# Design review: an antibody Fv against an arsenical resistance repressor

The starting design was an antibody Fv modelled against the arsenical resistance operon repressor from Alcaligenaceae, sitting across a loop, the adjoining strand and nearby helices.

Target: MEKKEAVTKFDALASELRLDIVKLLVQFGEDGLVAGEMSSQLDIPPTNLSFHLKTLTHAGLVYVEQEGRYQRYRANTSALMGLVEYLMEKCCDKQTKAKTGLC

Starting design: VH: EVQLQQSGPELVKPGASVKISCKASGYTFTGHFMNWVKQSPEKSLEWIGEMDPGNGKTTYNQNFKAKATLTVDQSSSTAYMQLKSLTSEDSAVYYCARLFYDEDVPDLLGMGVWGTGTTVTVSS VL: DIQMTQSPASLSASVGATVTITCRTSENIFNMLAWYQQRQGKSPQLLVYAASILEDGVPSRFSGSGSGTQYSLKINSLQSEDVARYYCQHDYKPPFTFGGGTQLEIK

The predicted pose of the binder on its target:
């Protein structure tokens, strides 16, 4: 994952509401959720939700599939793990003493 | 003005087939799902199925899968429903109905425009 | 299939009254519910979608509410023109079933 891509994804996560959306979709895994389910569970207006879903989709943090009359959203867990890996790349690389734990 | 004009009443014998038309006007036909609904003489409503007129993909109520066939003619902006092997239980008013759909807000759904209705009477 | 239990089956009230029709669902439908009005001899017309949003042109005396498995249509200041049959329908997952309907009359 390149720095520019990582910045785009972190920028998309810099919202309390978009964090809530992503974490909710992570909980549902491959089953995903339709937008009505998310709107109801998060108690946010459908128009507001739609705007945030477009931002997350454009950043590649969620993806959508057409399912009849609905669009079903899923978290892109590979992309989310890529962000964690990007931040933790070379974890403790410059450490000169033995360390137990975090890395 | 958005309108759905259905074909006229049908009086048919048991075992026959009927094809109901629903001509759409006033909107982009391929932009909205078309639904079909049965209203019994007892006034109950049953969802029959829906079609995406852009690609022909259909979703049926399982109870109607052997009974109904949904098709479209994009060039004439007309949806069709064929009912086969008719019995007295199929005597009803049949409606087409256009799904309200905003691509920017896909959760806001409802059948916002209904056809004029087609009465089918199956008599022995 | 999601079952839609609509009550009452019939309702009679005076002009100016407030009436409420209820729709109970067999599972959570996440506010994905519509209300329809059908006047005698006419096609159904959409009143409310997404449980609480009024369709354009619907008088503000109509309102929808509810969540989870229980939803209501409320009519304030009942008018003679409100004599009709009312239906709820979910739009959560196929088949998209209707309630049994409520016949509203003026007494």
């Amino acid at each position: 994952m390149e720095k520019k891509e990582a910045v785009t994804k972190f920028d998309a996560l810099a919202s309390e509401l978009r964090l809530d959306i992503v974490k909710l979709l992570v909980q549902f895994g491959e089953d995903g959720l339709v937008a009505g389910e998310m709107s109801s569970q998060l108690d946010i207006p459908p128009t507001n939700l739609s705007f945030h879903l477009k931002t997350l989709t454009h950043a590649g943090l969620v993806y959508v599939e057409q399912e009849g009359r609905y669009q079903r959203y899923r978290a892109n867990t590979s992309a989310l793990m890529g962000l964690v890996e990007y931040l933790m790349e070379k974890c403790c690389d410059k450490q000169t003493k033995a360390k137990t734990g975090l890395c | 003005e958005v309108q759905l004009q259905q074909s006229g009443p049908e009086l048919v014998k048991p075992g026959a087939s009927v094809k109901i038309s629903c001509k759409a006007s006033g909107y982009t036909f391929t932009g909205h799902f078309m639904n079909w609904v049965k209203q019994s003489p007892e006034k109950s409503l049953e969802w029959i199925g829906e079609m995406d007129p852009g690609n022909g993909k259909t979703t049926y109520n399982q109870n109607f899968k052997a009974k109904a066939t949904l098709t479209v003619d994009q060039s004439s902006s007309t949806a069709y429903m064929q009912l086969k092997s008719l019995t007295s239980e199929d005597s009803a008013v049949y409606y087409c109905a256009r799904l309200f759909y905003d691509e920017d807000v896909p959760d806001l759904l409802g059948m916002g425009v209904w056809g004029t209705g087609t009465t089918v009477t199956v008599s022995s | 299939d999601i079952q839609m239990t609509q009550s009452p089956a019939s309702l009679s009230a005076s002009v100016g009254a407030t009436v409420t029709i209820t729709c109970r669902t067999s599972e959570n439908i996440f506010n994905m519910l519509a209300w329809y009005q059908q006047r005698q001899g006419k096609s159904p017309q959409l009143l409310v979608y997404a449980a609480s949003i009024l369709e354009d042109g619907v008088p503000s005396r109509f309102s929808g509410s509810g969540s989870g498995t229980q939803y209501s249509l409320k009519i304030n200041s009942l008018q003679s023109e409100d004599v009709a049959r009312y239906y709820c329908q979910h739009d959560y997952k196929p088949p998209f079933t209707f309630g049994g309907g409520t016949q509203l009359e003026i007494k």

All structures and binding effects here came from a prediction model, not from laboratory measurement. Numbering is sequential along each chain; binder residues carry VH or VL, and unprefixed residues are the target's.

The target's loop residue Arg69 formed a salt bridge with VH Glu50 and a hydrogen bond with VH Asn35, surrounded by VH Phe33, VH Leu99, VH Leu109 and VL Phe96. The light chain covered Tyr70 and the helix bearing Glu37, while CDR-H3 reached Ala35, Pro46 and Thr47.

## VH Glu50Thr + VH Asp107His

As long as it included these substitutions, the binder was predicted to fall far below the baseline, initially the starting design. No reliable pose emerged. Threonine could not reproduce the salt bridge to Arg69, a plausible cost, although histidine also replaced a residue touching Ala35.

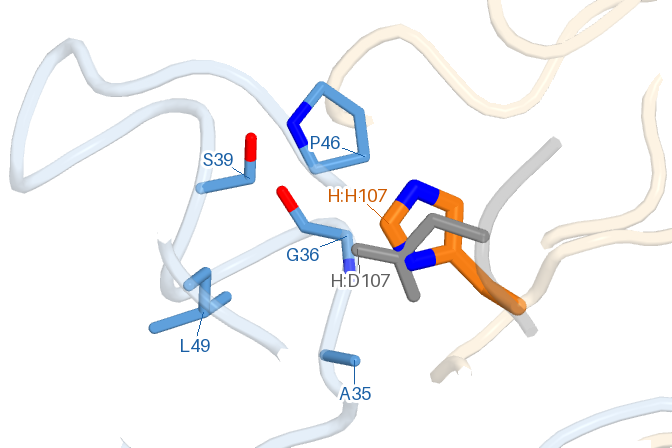
VH Asp107His near Ala35 and Pro46, with the old side chain gray, the new orange and target residues blue. These views use one predicted model apiece and draw its polar contacts as dashes; the discussion ignores those that don't recur across predictions.

## VH Tyr101Leu + VL Tyr92Ser

As for this pair, predicted binding ended up worse, with placement uncertain. VH Tyr101 had no consistent contact, so suspicion fell on losing VL Tyr92, which had packed against Glu37 and hydrogen-bonded to it.

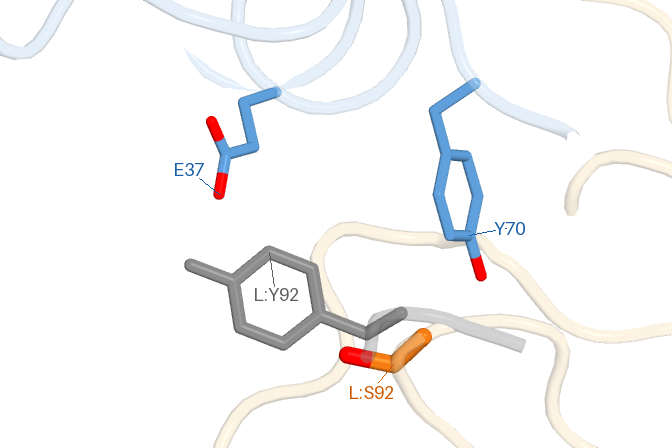
VL Tyr92Ser beside Glu37 and Tyr70.

## VH Asp107Gly + VL Phe30Val

Per the model, these substitutions probably impaired recognition, and no dependable complex formed. Valine may have been too short to cover Glu37, Ser40 and Gln41 as phenylalanine had, while glycine may have loosened CDR-H3 beside Ala35.

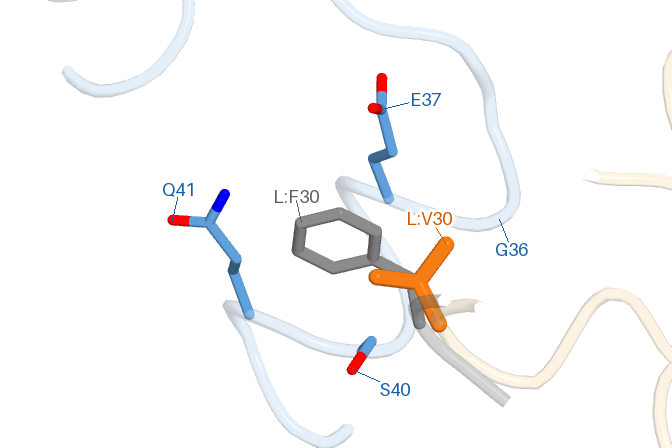
VL Phe30Val facing Glu37, Ser40 and Gln41.

## VH Phe33Leu + VH Tyr101Phe

Compared with the baseline, this variant produced about equivalent predicted binding and was not kept. Leucine retained the Arg69 contact but lost Gly68, suggesting that the ring was dispensable. VH position 101 remained unengaged.

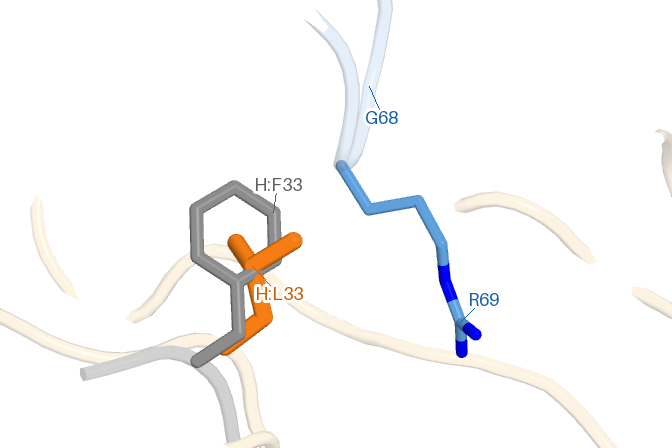
VH Phe33Leu beside Gly68 and Arg69.

## VH Phe33Tyr + VL Asp91Tyr

With these tyrosines, the binder was expected to bind less tightly. Its pose was unresolved. One added a hydroxyl near Gly68 and Arg69; the other replaced a small acid that had a backbone hydrogen bond with Tyr70. Either could have crowded the site.

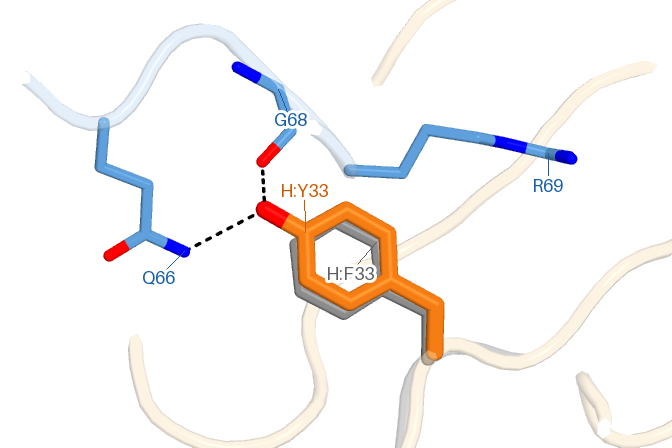
VH Phe33Tyr near Gln66, Gly68 and Arg69.

## VL Met32Ile + VL Asp91Trp

As long as it carried this pair, the binder was predicted to underperform badly, and it found no convincing placement. Flexible methionine had fitted against Val34, Gly36 and Tyr70. Branched isoleucine and bulky tryptophan may have fitted poorly around Tyr70.

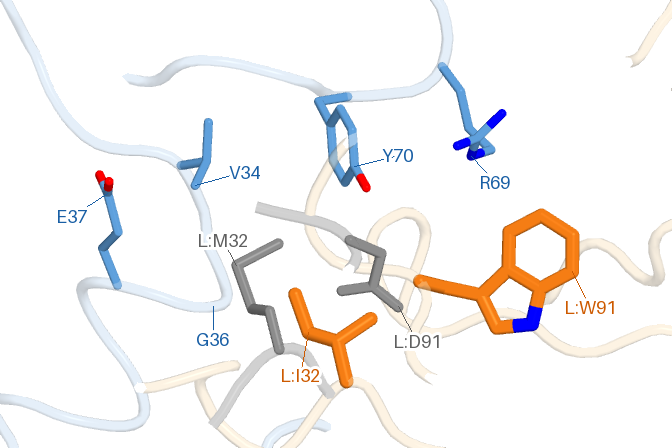
VL Met32Ile + VL Asp91Trp around Val34, Gly36, Arg69 and Tyr70.

## VH Tyr101Glu + VH Leu109Phe

As for these substitutions, modelled binding ended up about as before, and the baseline stayed. Phenylalanine covered Arg69 and Tyr70 as leucine had, while glutamate found no lasting partner. VL Met32 lost its Gly68 contact.

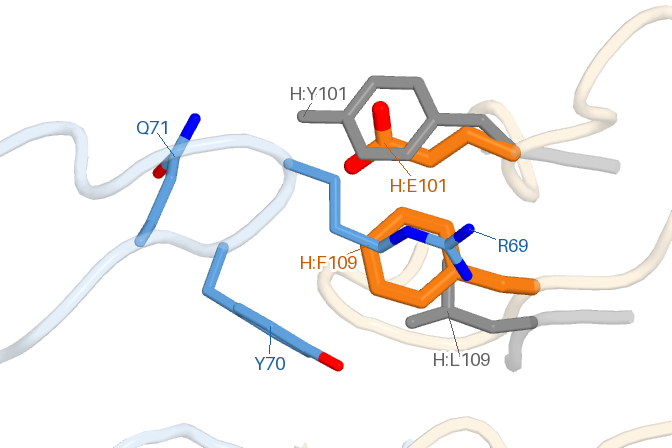
VH Leu109Phe + VH Tyr101Glu with Arg69, Tyr70 and Gln71.

## VH Leu108Asn + VL Asp91Glu

Per the model, this pair probably enhanced recognition, and it became the baseline. VL Glu91 kept the backbone hydrogen bond with Tyr70 and added a salt bridge to Arg69, presumably because its extra methylene brought the charge within reach.

VH position 108 left Pro46 to lie against Arg69, hydrogen-bonding backbone to backbone, and VH Pro106 settled onto Ala35, Pro46 and Ser50. VH Phe33 and VH Glu50 lost packing against Arg69, as did VH Val105 against Pro46. Neither substitution could be credited alone.

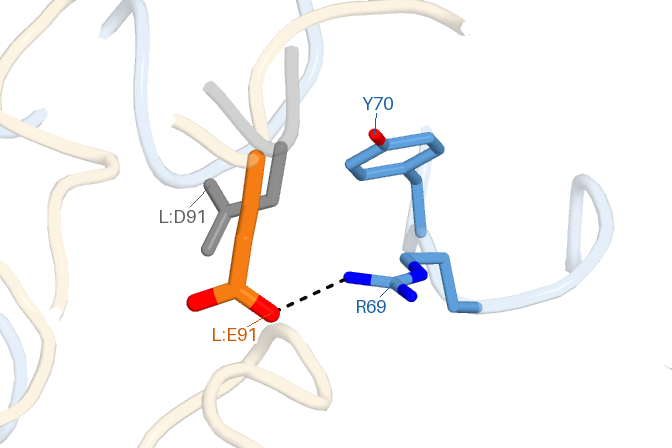
VL Asp91Glu beside Arg69 and Tyr70.

## VH Leu99Phe + VL Phe96Trp

Compared with the new baseline, this variant produced far looser predicted binding and no trustworthy pose. Both original residues had touched Arg69, so enlarging them together may have overfilled its pocket.

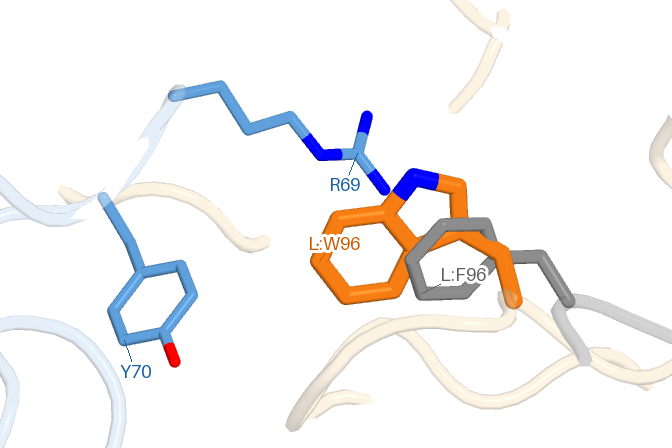
VL Phe96Trp beside Arg69 and Tyr70.

## VH Phe33Thr + VH Asn108Trp

With these substitutions, the binder was expected to bind much less tightly. Threonine lost Gly68. Tryptophan gave up the Arg69 backbone bond for Ala35, Gly36, Ser39 and Pro46, apparently displacing VH Pro106, which lost its packing.

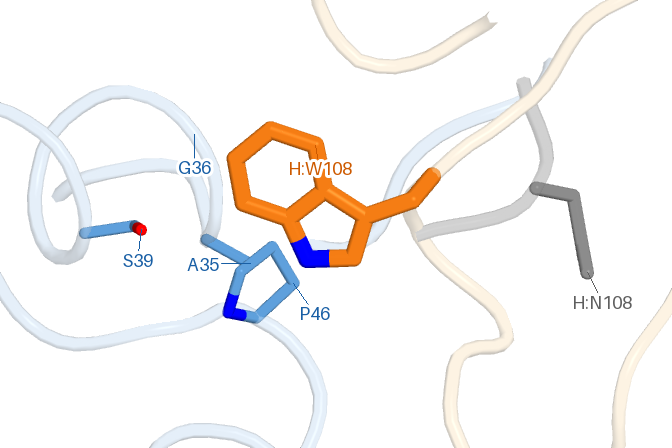
VH Asn108Trp near Ala35, Ser39 and Pro46, with the old binder overlaid on the new pose.

## VH Asp104Ser + VL Asn31Ser

As long as both serines were included, the binder was predicted to trail the baseline. VH position 104 still grazed Pro46 and Thr47 but no longer Ser50, and VL position 31 still brushed Ser40. Packing elsewhere increased, so the contacts did not explain the decline.

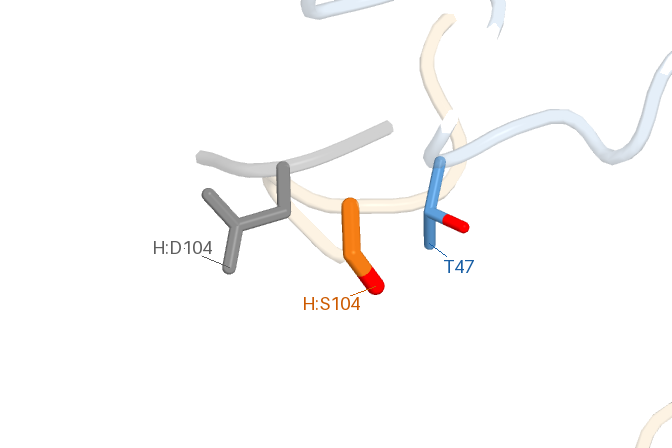
VH Asp104Ser near Thr47.

## VH Asp107Asn + VL Phe30Val

As for this pair, computed binding ended up far worse, without a settled pose. In the baseline, VH Asp107 now lay against Tyr70 and hydrogen-bonded to the backbones of Gly36 and Gln71. A neutral amide may have accepted those bonds poorly, while valine offered less surface to Glu37 and Ser40.

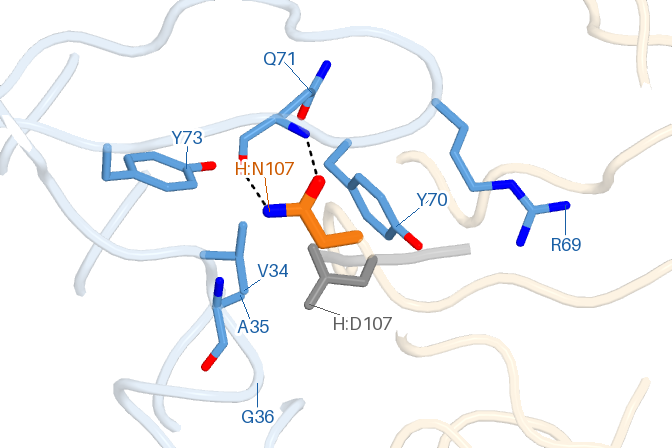
VH Asp107Asn among Gly36, Tyr70 and Gln71.

## VH Asn35Ser + VL Phe30Leu

Per the model, these substitutions probably impaired recognition severely. The shorter serine lost the hydrogen bond to Arg69, and VH Pro106 lost Pro46. Leucine kept Glu37 and Ser40 and added Gly36, leaving the size of the decline only partly explained.

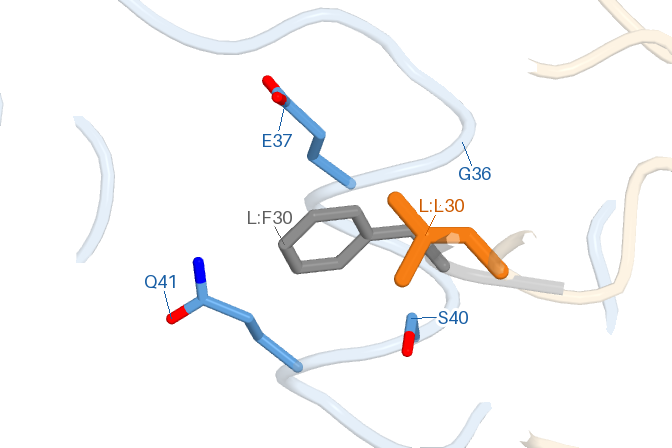
VL Phe30Leu facing Gly36, Glu37 and Ser40.

## VH Glu50Pro + VL Ile53Leu

Against the baseline, this variant produced much looser predicted binding and could not be placed reliably. Proline removed a salt bridge to Arg69 and may have distorted its own strand. Any effect of replacing VL Ile53, which had touched Pro46, could not be separated.

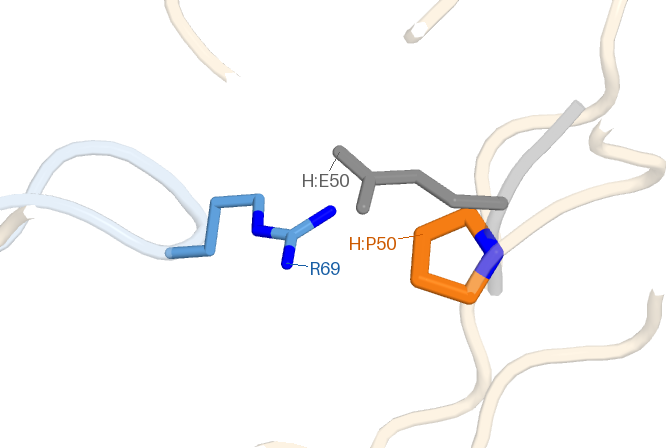
VH Glu50Pro beside Arg69.

## VH Asp104Tyr + VL Tyr92Asn

With this pair, the binder was expected to bind less tightly. The new tyrosine only skimmed Thr47, Ser50 and Phe51. Asparagine preserved the backbone bond with Tyr70 but lost the packing and hydrogen bond to Glu37, the likelier cost.

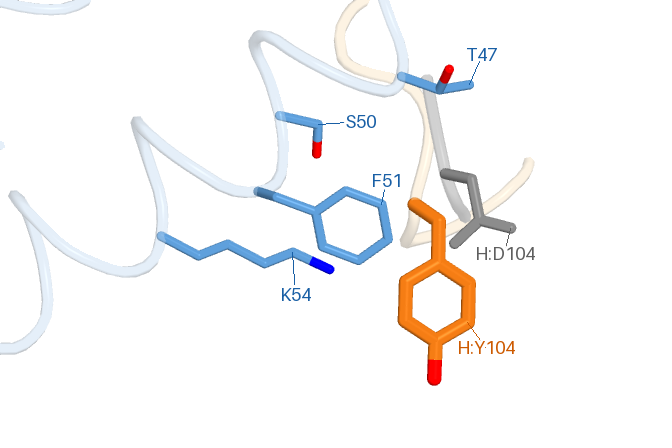
VH Asp104Tyr near Thr47, Ser50 and Phe51.

## VL Glu91Phe + VL Lys93Glu

As long as it carried these substitutions, the binder was predicted to lag far behind the baseline, with no clear binding mode. Phenylalanine removed the salt bridge to Arg69, which probably mattered more than changing VL Lys93, only marginally in touch with Tyr70.

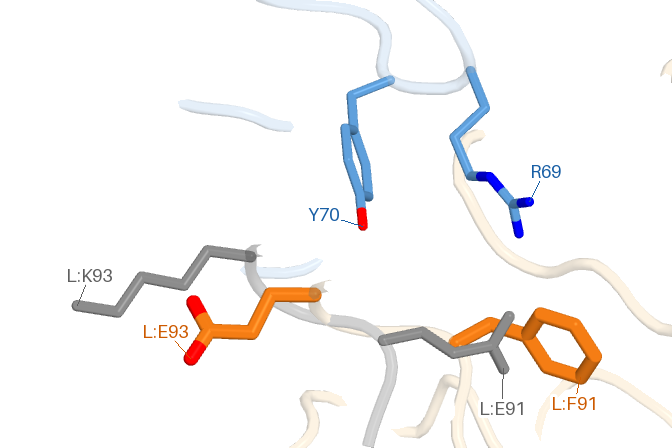
VL Glu91Phe + VL Lys93Glu near Arg69 and Tyr70.

## VH Gly54Lys + VH Phe100His

Per the model, this pair probably enhanced recognition, and both were carried forward. Neither position contacted the target consistently, before or after. Elsewhere, VH Phe33 gained packing against Arg69, VH Pro106 against Gln71 and VL Met32 against Tyr70, while VH Asn35 lost its Arg69 hydrogen bond. The benefit may have come indirectly through loop shape.

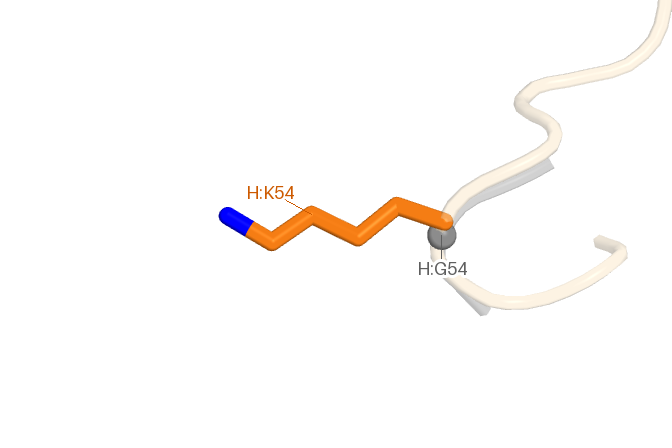
VH Gly54Lys, with no target residue close enough to draw.

## VH Asp107Trp + VL Phe30Ile

Compared with that baseline, this variant produced far looser predicted binding. Tryptophan spread over Ala35, Gly36, Pro46, Leu49 and Ser50 but forfeited aspartate's hydrogen bonds. Isoleucine kept Glu37 and Ser40 and added Gly36, which VL Met32 lost. Hydrogen bonds from VH Asn108 to Arg69 and VL Tyr92 to Glu37 also vanished, suggesting that extra packing could not replace the polar network.

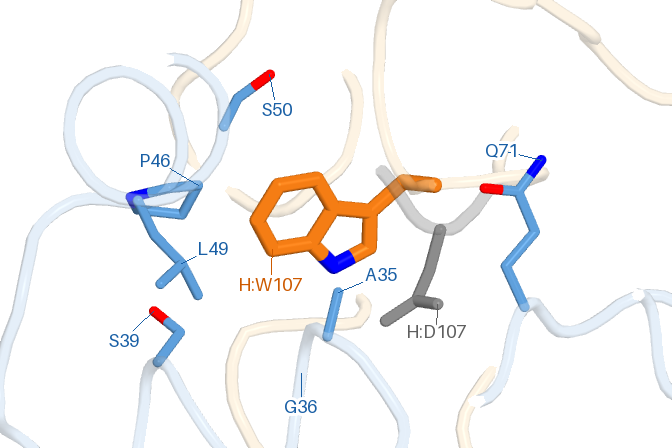
VH Asp107Trp among Ala35, Gly36, Pro46 and Gln71.

## The final design and what the target wants

The best design carried VH Gly54Lys + VH Phe100His + VH Leu108Asn + VL Asp91Glu. It was predicted to bind far better than the start, with moderate confidence in its interface.

Final design: VH: EVQLQQSGPELVKPGASVKISCKASGYTFTGHFMNWVKQSPEKSLEWIGEMDPKNGKTTYNQNFKAKATLTVDQSSSTAYMQLKSLTSEDSAVYYCARLHYDEDVPDNLGMGVWGTGTTVTVSS VL: DIQMTQSPASLSASVGATVTITCRTSENIFNMLAWYQQRQGKSPQLLVYAASILEDGVPSRFSGSGSGTQYSLKINSLQSEDVARYYCQHEYKPPFTFGGGTQLEIK

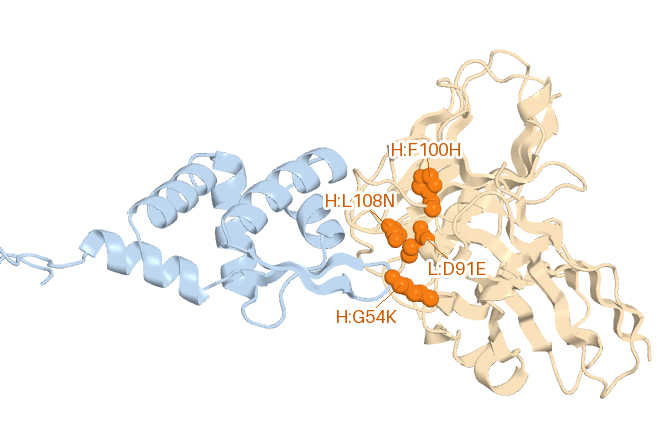
The final complex, target pale blue and binder pale orange, with substituted side chains as orange spheres.

Because substitutions always came in pairs, individual preferences remained inferences. The predictions favored acids at VH Glu50 and VL Glu91 long enough to reach Arg69, with VH Leu99 and VL Phe96 as hydrophobic walls. In CDR-H3, they favored compact VH Pro106 against the helices, with VH Asp107 and VH Asn108 bonding to the target's backbone. Near Glu37, they favored aromatic VL Tyr92 and possibly VL Phe30.

Leucine at VH 33, phenylalanine at VH 109, and phenylalanine or glutamate at VH 101 appeared tolerated. The predictions argued against removing the acids around Arg69, enlarging its walls together, placing aromatics at VL 91, or trading CDR-H3 hydrogen bonds for tryptophan bulk.